The target was the ParE-like toxin of a bacterial type II toxin-antitoxin system. Its site, approached here by an antibody Fv, was a largely helical surface rich in lysine and arginine, with adjoining strand residues.

Target sequence: MWEVRGTARVAKNLKKLQRNIREVVNKGFAVLGQSPFKGKTLKGYSGLRSLAITAPGGEYRIVYTLKPEDKVVLVILVGPREGFYEQLKLLLE

Starting Fv: VH: QVQLQQSGAELMKPGASVKISCKATGYDSTNSVIEWVKQRPGHGLEWIGEILPGSGDTNYNEKFKGKATFTADTSSNTAYMQLSSLTSEDSAVYYCARENIMKSSVLDYWGQGTSVTVSS VL: DIKMTQSPSSMYASLGERVTITCKASQDIDVLISWFQQKPGKSPKTLIYRSDILLDGVPSRFSGSGSGQDYSLTISSLEYEDMGIYYCLQAYYNSSTFGSGTKLEIK

Modelled complex:
């Protein structure tokens, strides 16, 4: 089992979500703890992966990186599919 | 293992302010939400609000806006609640509790409580 | 704000008896409810979250159920150590509301 952690930005964004949506996103985190490589690699963003999840009101993406030495999944972005790459670009610039 | 240790009992005069601390051991402040709860005798438990210590973001029960102020010091793994303009209605036991925002919504650790007594 | 109506406010029960405590929310809370036990002089202890999931270390005689607006906590066979005050808590959206509590005393 890998430990799943979020950045401060992720924790803040999760706090703003409706609880029913947040619970579905948390199930996605549990999946990554068991299967850290399940997400697709993101071209143009070395070391990042994305997991798609379906929640009430639409699809969300979990962007994360791995820290294999510590068995940690570090989540850096959670957001709706629409506008996903724009959000990722803003985060990383 | 997360443990929450609260500061000791306080005897206060009306009109004063008091600051209660909640120190975590094993505490990942980045992903933790600290909830504050009031318990007066005969009135059960009452949610005051919460703080996300890693960002400093707060959320208050409307009833307690202006009464309670939350802060946190991530370097010492300690969250604080200040109660201002104390009255006898503020005499209670106050608890802190923790939720890991990266997991299912559950208050998995509780502090031991801090008794505040406001003399009349 | 979501109101939580908890009943009964107090009750007496015998050892081995089946005990049920209820909470009704003023709107659908989608099973986002937790149950707590507070023994005299102690902090609250979380028993159940998401309506029916027991925390590790909680005895299997405790169970939760419900959906929508109507939720319950059941103790299948009352033990002496179960005496105390029980609370529900809704955590839907960004605010939380406790039920008023149920004091459980042993005859």
């Amino acid at each position: 089992m890998w430990e799943v952690r979020g950045t401060a930005r992720v924790a803040k964004n999760l706090k703003k979500l409706q609880r029913n949506i947040r619970e579905v996103v948390n199930k996605g985190f549990a999946v990554l703890g068991q299967s850290p490589f399940k997400g697709k690699t993101l071209k143009g963003y070395s070391g990042l992966r994305s997991l798609a999840i379906t929640a009430p009101g639409g699809e969300y993406r979990i962007v994360y990186t791995l820290k294999p030495e510590d068995k940690v999944v570090l989540v850096i972005l959670v957001g709706p599919r629409e506008g996903f790459y724009e959000q990722l670009k803003l985060l990383l610039e | 293992q997360v443990q929450l240790q609260q500061s000791g009992a306080e005897l206060m005069k009306p009109g004063a302010s008091v600051k209660i601390s909640c120190k975590a051991t094993g505490y990942d402040s980045t992903n933790s939400v600290i909830e504050w709860v009031k318990q007066r005798p005969g009135h059960g438990l009452e949610w005051i609000g919460e703080i996300l210590p890693g960002s400093g973001d707060t959320n208050y029960n409307e009833k307690f806006k202006g009464k309670a102020t939350f802060t946190a010091d991530t370097s010492s793994n300690t969250a604080y609640m200040q109660l201002s303009s104390l009255t006898s209605e503020d005499s209670a036991v106050y608890y802190c509790a923790r939720e890991n925002i990266m997991k299912s919504s559950v208050l998995d650790y509780w502090g031991q409580g801090t008794s505040v007594t406001v003399s009349s | 704000d979501i109101k939580m109506t908890q009943s009964p406010s107090s009750m007496y029960a015998s050892l081995g008896e089946r005990v049920t405590i209820t909470c009704k929310a003023s709107q659908d809370i989608d099973v986002l409810i937790s149950w707590f036990q507070q023994k005299p002089g102690k902090s609250p202890k979380t028993l159940i979250y998401r309506s029916d999931i027991l925390l590790d270390g909680v005895p299997s005689r405790f169970s939760g159920s419900g959906s929508g607006q109507d939720y319950s906590l059941t103790i299948s066979s009352l033990e002496y150590e179960d005496m105390g005050i029980y609370y529900c808590l809704q955590a839907y959206y960004n605010s939380s509301t406790f039920g008023s509590g149920t004091k459980l005393e042993i005859k």

Nothing here was measured: the structures were predicted, and each change's effect was inferred from the modelled interface. Numbering runs sequentially along each chain. Binder residues are marked VH or VL, and unmarked residues belong to the target.

The first mutant carried VH G54Y, at a CDR-H2 glycine that only grazed target A8. Once this change was made, the binder was predicted to hold the target more tightly. The tyrosine packed against A8, probably covering a small nonpolar patch that glycine left exposed. This became the best design so far.

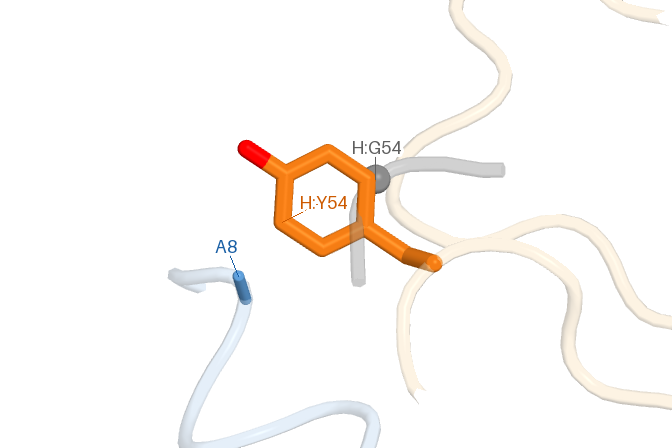
VH G54Y beside target A8, with the old side chain gray, the new one orange and target residues blue. Here and below, any dashes link polar atoms that lie close in one sampled model; a bond that most other predictions lack is treated as absent in the text.

Next came VH N31Y + VH I101N. VH N31 in CDR-H1 lightly brushed G6, T7 and A11, while VH I101 in CDR-H3 nestled among A11, L14, K15 and R22 and hydrogen-bonded to N26 through its backbone. When the pair was introduced, predicted binding was greatly weakened. No reliable pose emerged. A polar amide may have suited the isoleucine's niche poorly, although neither change was tested alone.

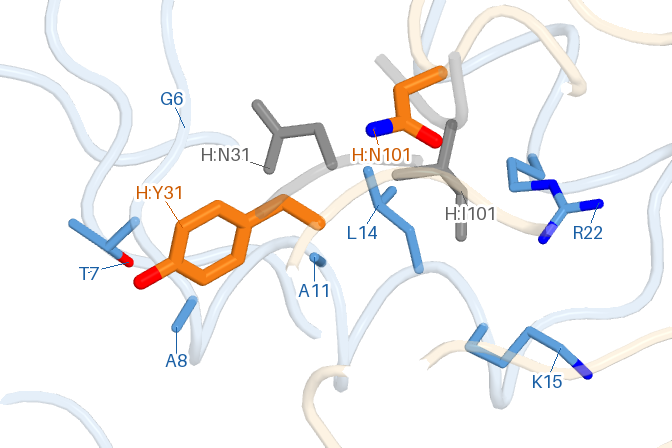
VH N31Y + VH I101N laid onto the earlier pose, with target G6, T7, A8, A11, L14, K15 and R22.

VH S105L replaced a CDR-H3 serine in glancing contact with R19, R22 and E23. Computed affinity turned out essentially unchanged, and the serine stayed. The leucine merely skimmed R19, apparently finding no pocket for its extra bulk.

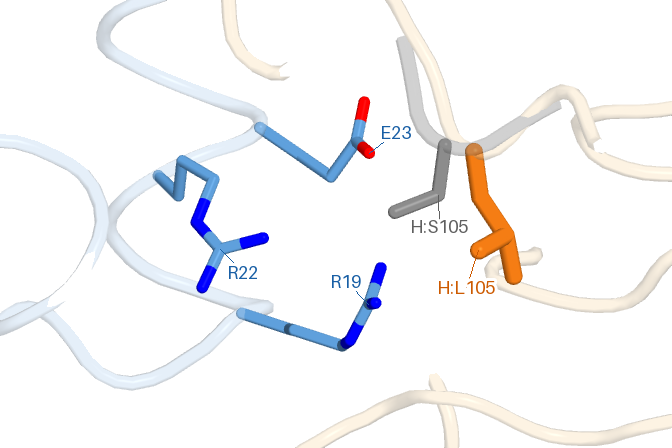
VH S105L near target R19, R22 and E23.

VH E50L removed a CDR-H2 glutamate that lay against K15 and formed salt bridges with K15 and R19. In predicted binding, this mutant underperformed the best design so far. Leucine still packed against K15, but the salt bridges were gone, suggesting that nonpolar contact could not substitute for negative charge here.

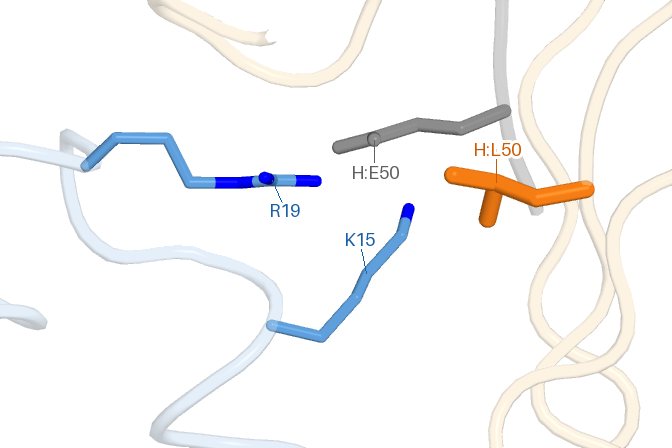
VH E50L with target K15 and R19.

VH D57W put a large aromatic in place of a CDR-H2 aspartate that just reached K12 and K15. With this change, the modelled binder held the target far more loosely. The tryptophan rested on K15, but hydrogen bonds from VH N59 to K15 and from VL N94 to Q18 disappeared. The ring may have disturbed these polar contacts, and losing an acid near the lysines probably added to the cost.

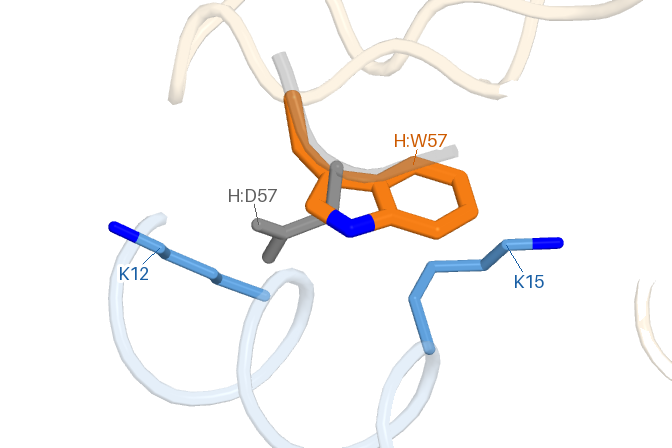
VH D57W with target K12 and K15.

VH M102P altered the CDR-H3 methionine that packed against G6, V10, F29 and V75. When it was introduced into the best design so far, predicted binding fell sharply. The Fv could not be placed with confidence. Proline presumably lacked the reach to cover this hydrophobic patch, and its ring may also have distorted the loop's backbone.

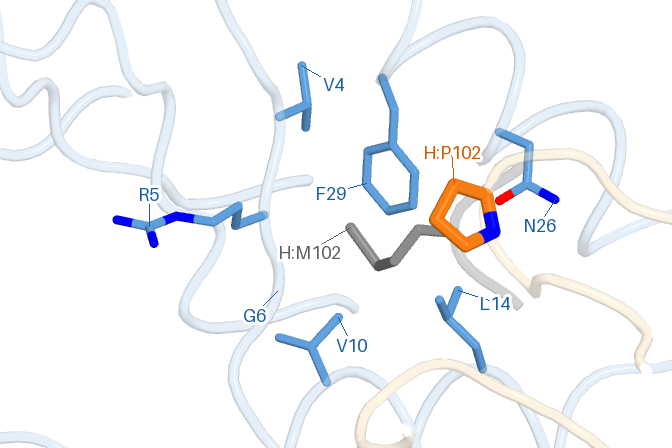
VH M102P laid onto the earlier pose, with target residues including G6, V10, L14 and F29.

VL Y93K changed a CDR-L3 tyrosine that leaned on Q18 and N20 and made a backbone hydrogen bond to R19. Predicted affinity came out about the same, and the change was not kept. Lysine preserved both the Q18 packing and the bond to R19, so the aromatic ring seemed dispensable.

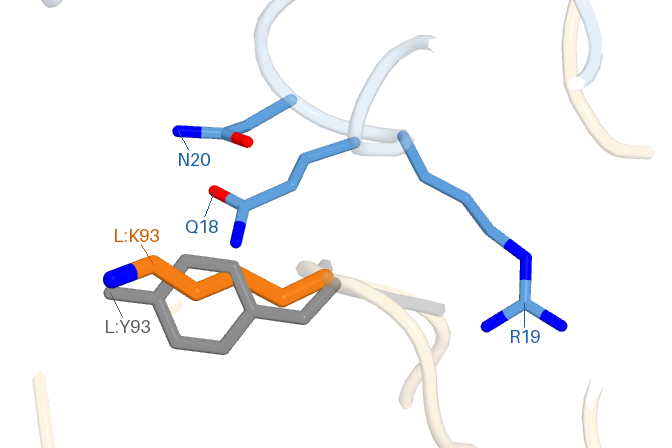
VL Y93K with target Q18, R19 and N20.

One position over, VL Y92N replaced a tyrosine that packed against N20 and shared a backbone-to-backbone hydrogen bond with it. This mutant's computed binding fell far short of the best design so far. The asparagine made no lasting contact, and the salt bridges from VH E35 and VH E50 to R19 were lost. Asparagine could in principle have made the same backbone bond, so the tyrosine ring probably helped hold the loop in position.

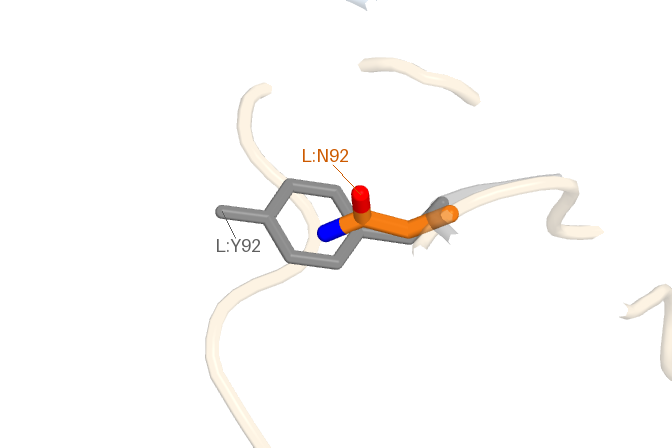
VL Y92N with the old binder laid onto the new pose and no target residue close enough to draw.

VL Y93I returned to the tyrosine that touched Q18 and N20 and bonded to R19 through its backbone. With isoleucine in place, the binder was expected to bind much as before, and the tyrosine was retained. Like lysine, isoleucine kept the Q18 packing and a backbone bond to R19, which suggested that quite different side chains could do this job.

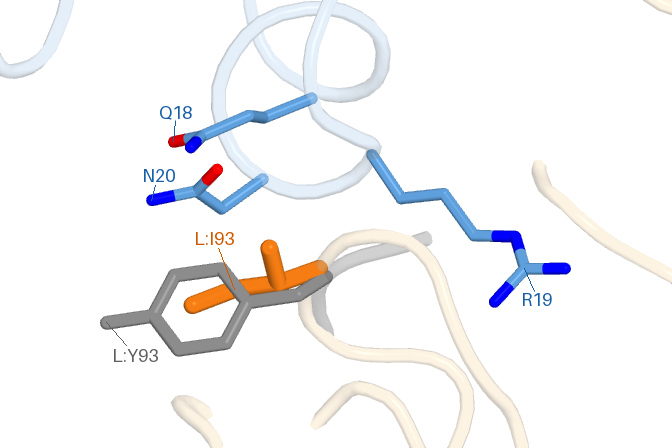
VL Y93I with target Q18, R19 and N20.

VH N59V exchanged a CDR-H2 asparagine that hydrogen-bonded to K15. Its introduction left predicted binding essentially unchanged, and it was not carried forward. Valine could not form that bond and only brushed K15. The bond was apparently worth little, perhaps because VH E50 already paired with the same lysine.

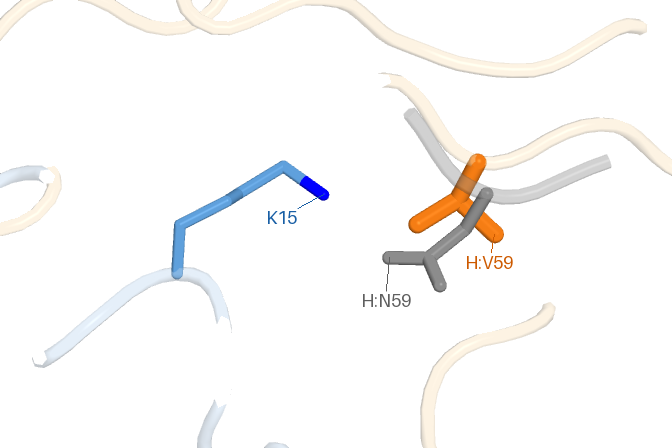
VH N59V beside target K15.

VH E50L + VH I101H changed both the glutamate paired with K15 and R19 and the isoleucine seated among A11, L14, K15 and R22. Computed affinity turned out far lower. There was no dependable pose from which to read contacts. Since VH E50L alone had cost less, the histidine likely added harm, plausibly as a flat, polar ring in a space suited to an aliphatic side chain.

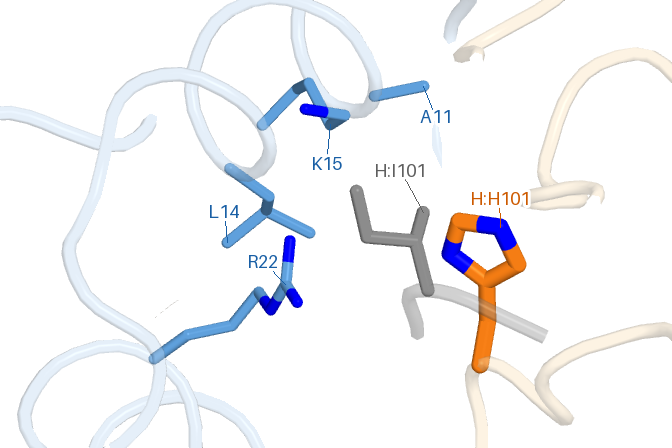
VH I101H laid onto the earlier pose, with target A11, L14, K15 and R22.

VH S55G + VH E99R replaced a CDR-H2 serine resting on K12 and a CDR-H3 glutamate salt-bridged to R22. In modelled binding, this mutant trailed the best design so far by a wide margin. The glycine lost touch with the target, while the arginine brought positive charge close to R19 and R22. Repulsion was a likely cause, though its share could not be separated from that of the glycine.

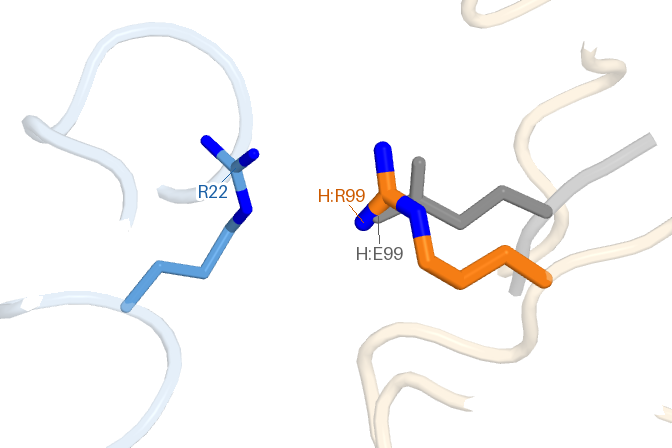
VH E99R beside target R22.

VH E99G + VL Y93E removed the same partner of R22, along with the tyrosine lying against Q18 and N20. Once both were in place, the binder was predicted to bind much more loosely. The glycine made no stable contact, and the new glutamate kept only the backbone bond to R19. Losing the R22 salt bridge may have sufficed, but glutamate also gave up the Q18 packing that lysine and isoleucine had preserved, so either change could have contributed.

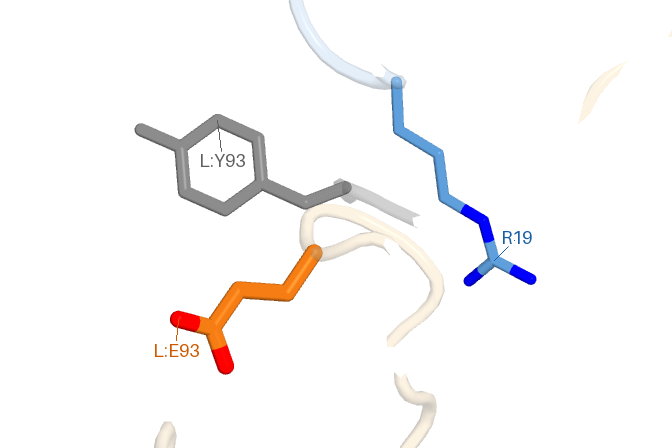
VL Y93E beside target R19, with the old binder laid onto the new pose.

VL L55F altered a CDR-L2 leucine that had no persistent contact with the target. When it entered the best design so far, computed binding stayed about level, and the change was set aside. Phenylalanine did not engage the target either, as expected for a position outside the interface.

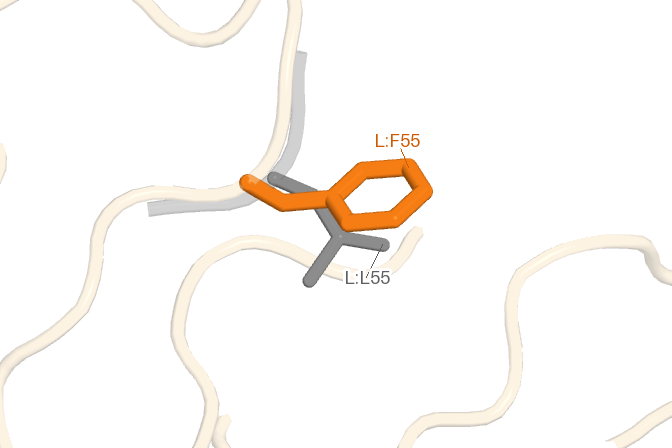
VL L55F, with no target residue near enough to be shown.

VL Y92Q + VL N94W changed the CDR-L3 tyrosine that held N20 and an asparagine that packed against and hydrogen-bonded to Q18. Predicted affinity proved much lower. Both new residues only grazed R19, and VH E35 and VH E50 lost their salt bridges to it, although VH S105 gained hydrogen bonds to R22 and E23. The resemblance to VL Y92N suggested that losing the tyrosine could explain the drop, leaving the tryptophan's part uncertain.

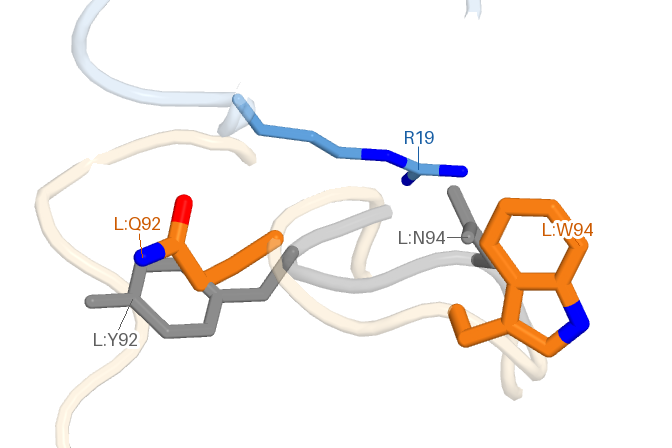
VL Y92Q + VL N94W near target R19, with the old binder laid onto the new pose.

VL L32Y + VL R50S replaced a CDR-L1 leucine that touched N20 and E23 and a CDR-L2 arginine that formed a salt bridge with E23 while lying against the like-charged K27. This mutant's predicted binding was weaker than that of the best design so far. The tyrosine extended its packing to R19, but the serine no longer reached the target, and R19 lost its salt bridges to VH E35 and VH E50. The lost charge pairs may have outweighed both the relief near K27 and new salt bridges elsewhere to R5 and K12.

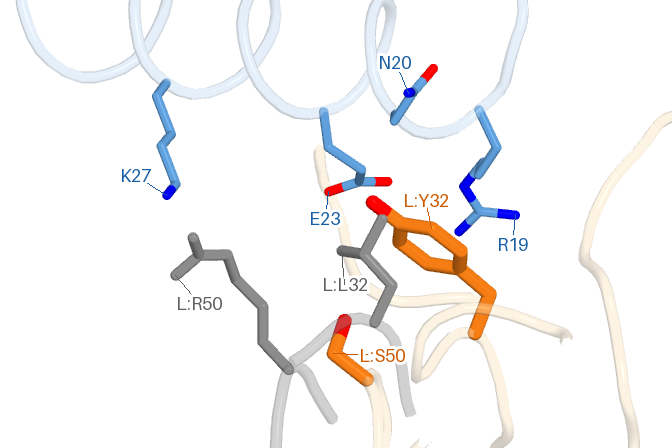
VL L32Y + VL R50S with target R19, N20, E23 and K27.

VH N31L + VH S55W changed the asparagine that skimmed G6, T7 and A11 and the serine that rested on K12. With this pair in place, the binder was predicted to bind more tightly, and both changes were kept. The leucine remained as peripheral as the asparagine had been. The tryptophan packed against A8 and K12 and hydrogen-bonded to the A8 backbone, while VH D57 regained a salt bridge with K12 seen in the starting design. An indole offers both a broad face and a hydrogen-bond donor, making it the likelier contributor, but no mutant isolated it.

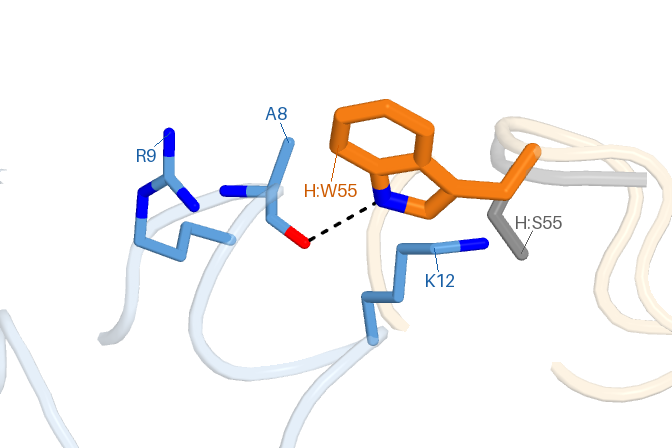
VH S55W with target A8, R9 and K12.

The best design overall carried VH N31L + VH G54Y + VH S55W. It was predicted to bind far better than the starting Fv, and its interface was modelled with confidence.

Final Fv: VH: QVQLQQSGAELMKPGASVKISCKATGYDSTLSVIEWVKQRPGHGLEWIGEILPYWGDTNYNEKFKGKATFTADTSSNTAYMQLSSLTSEDSAVYYCARENIMKSSVLDYWGQGTSVTVSS VL: DIKMTQSPSSMYASLGERVTITCKASQDIDVLISWFQQKPGKSPKTLIYRSDILLDGVPSRFSGSGSGQDYSLTISSLEYEDMGIYYCLQAYYNSSTFGSGTKLEIK

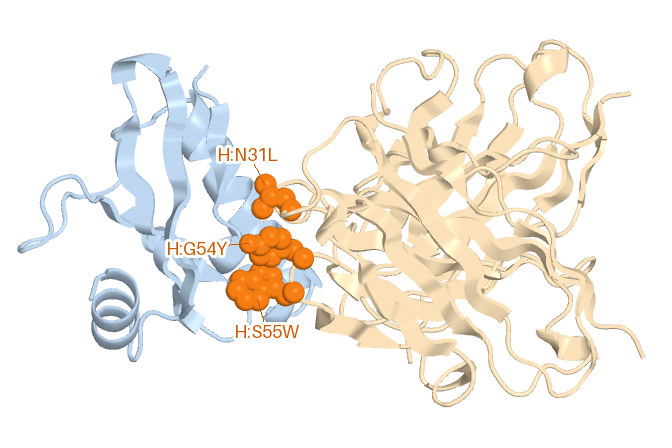
The whole final complex, with the target pale blue, the binder pale orange and the side chains that differ from the start as orange spheres.

Taken together, the predictions favored acidic side chains facing the target's basic ones: VH E50 at K15 and R19, VH E35 at R19, VH E99 at R22 and VH D57 at K12, with VL R50 supplying the opposite pairing at E23. In CDR-H3 they favored nonpolar anchors, VH I101 against A11 and L14 and the long, flexible VH M102 against V10, F29 and V75. VL Y92 appeared to need its ring to keep CDR-L3 seated at N20. The predicted gains came with aromatics at VH 54 and VH 55, covering A8 and K12, the latter accompanied by leucine at VH 31.

VH 59, VH 105, VL 55 and VL 93 tolerated the single changes tried but gained nothing from them. The predictions disfavored mutants that removed or reversed the paired charges, put polar residues or proline at the CDR-H3 anchors, or traded VL Y92 for an amide. Added bulk fared best where it replaced a small residue already touching the A8 and K12 patch and left the salt bridges to K15, R19 and R22 in place.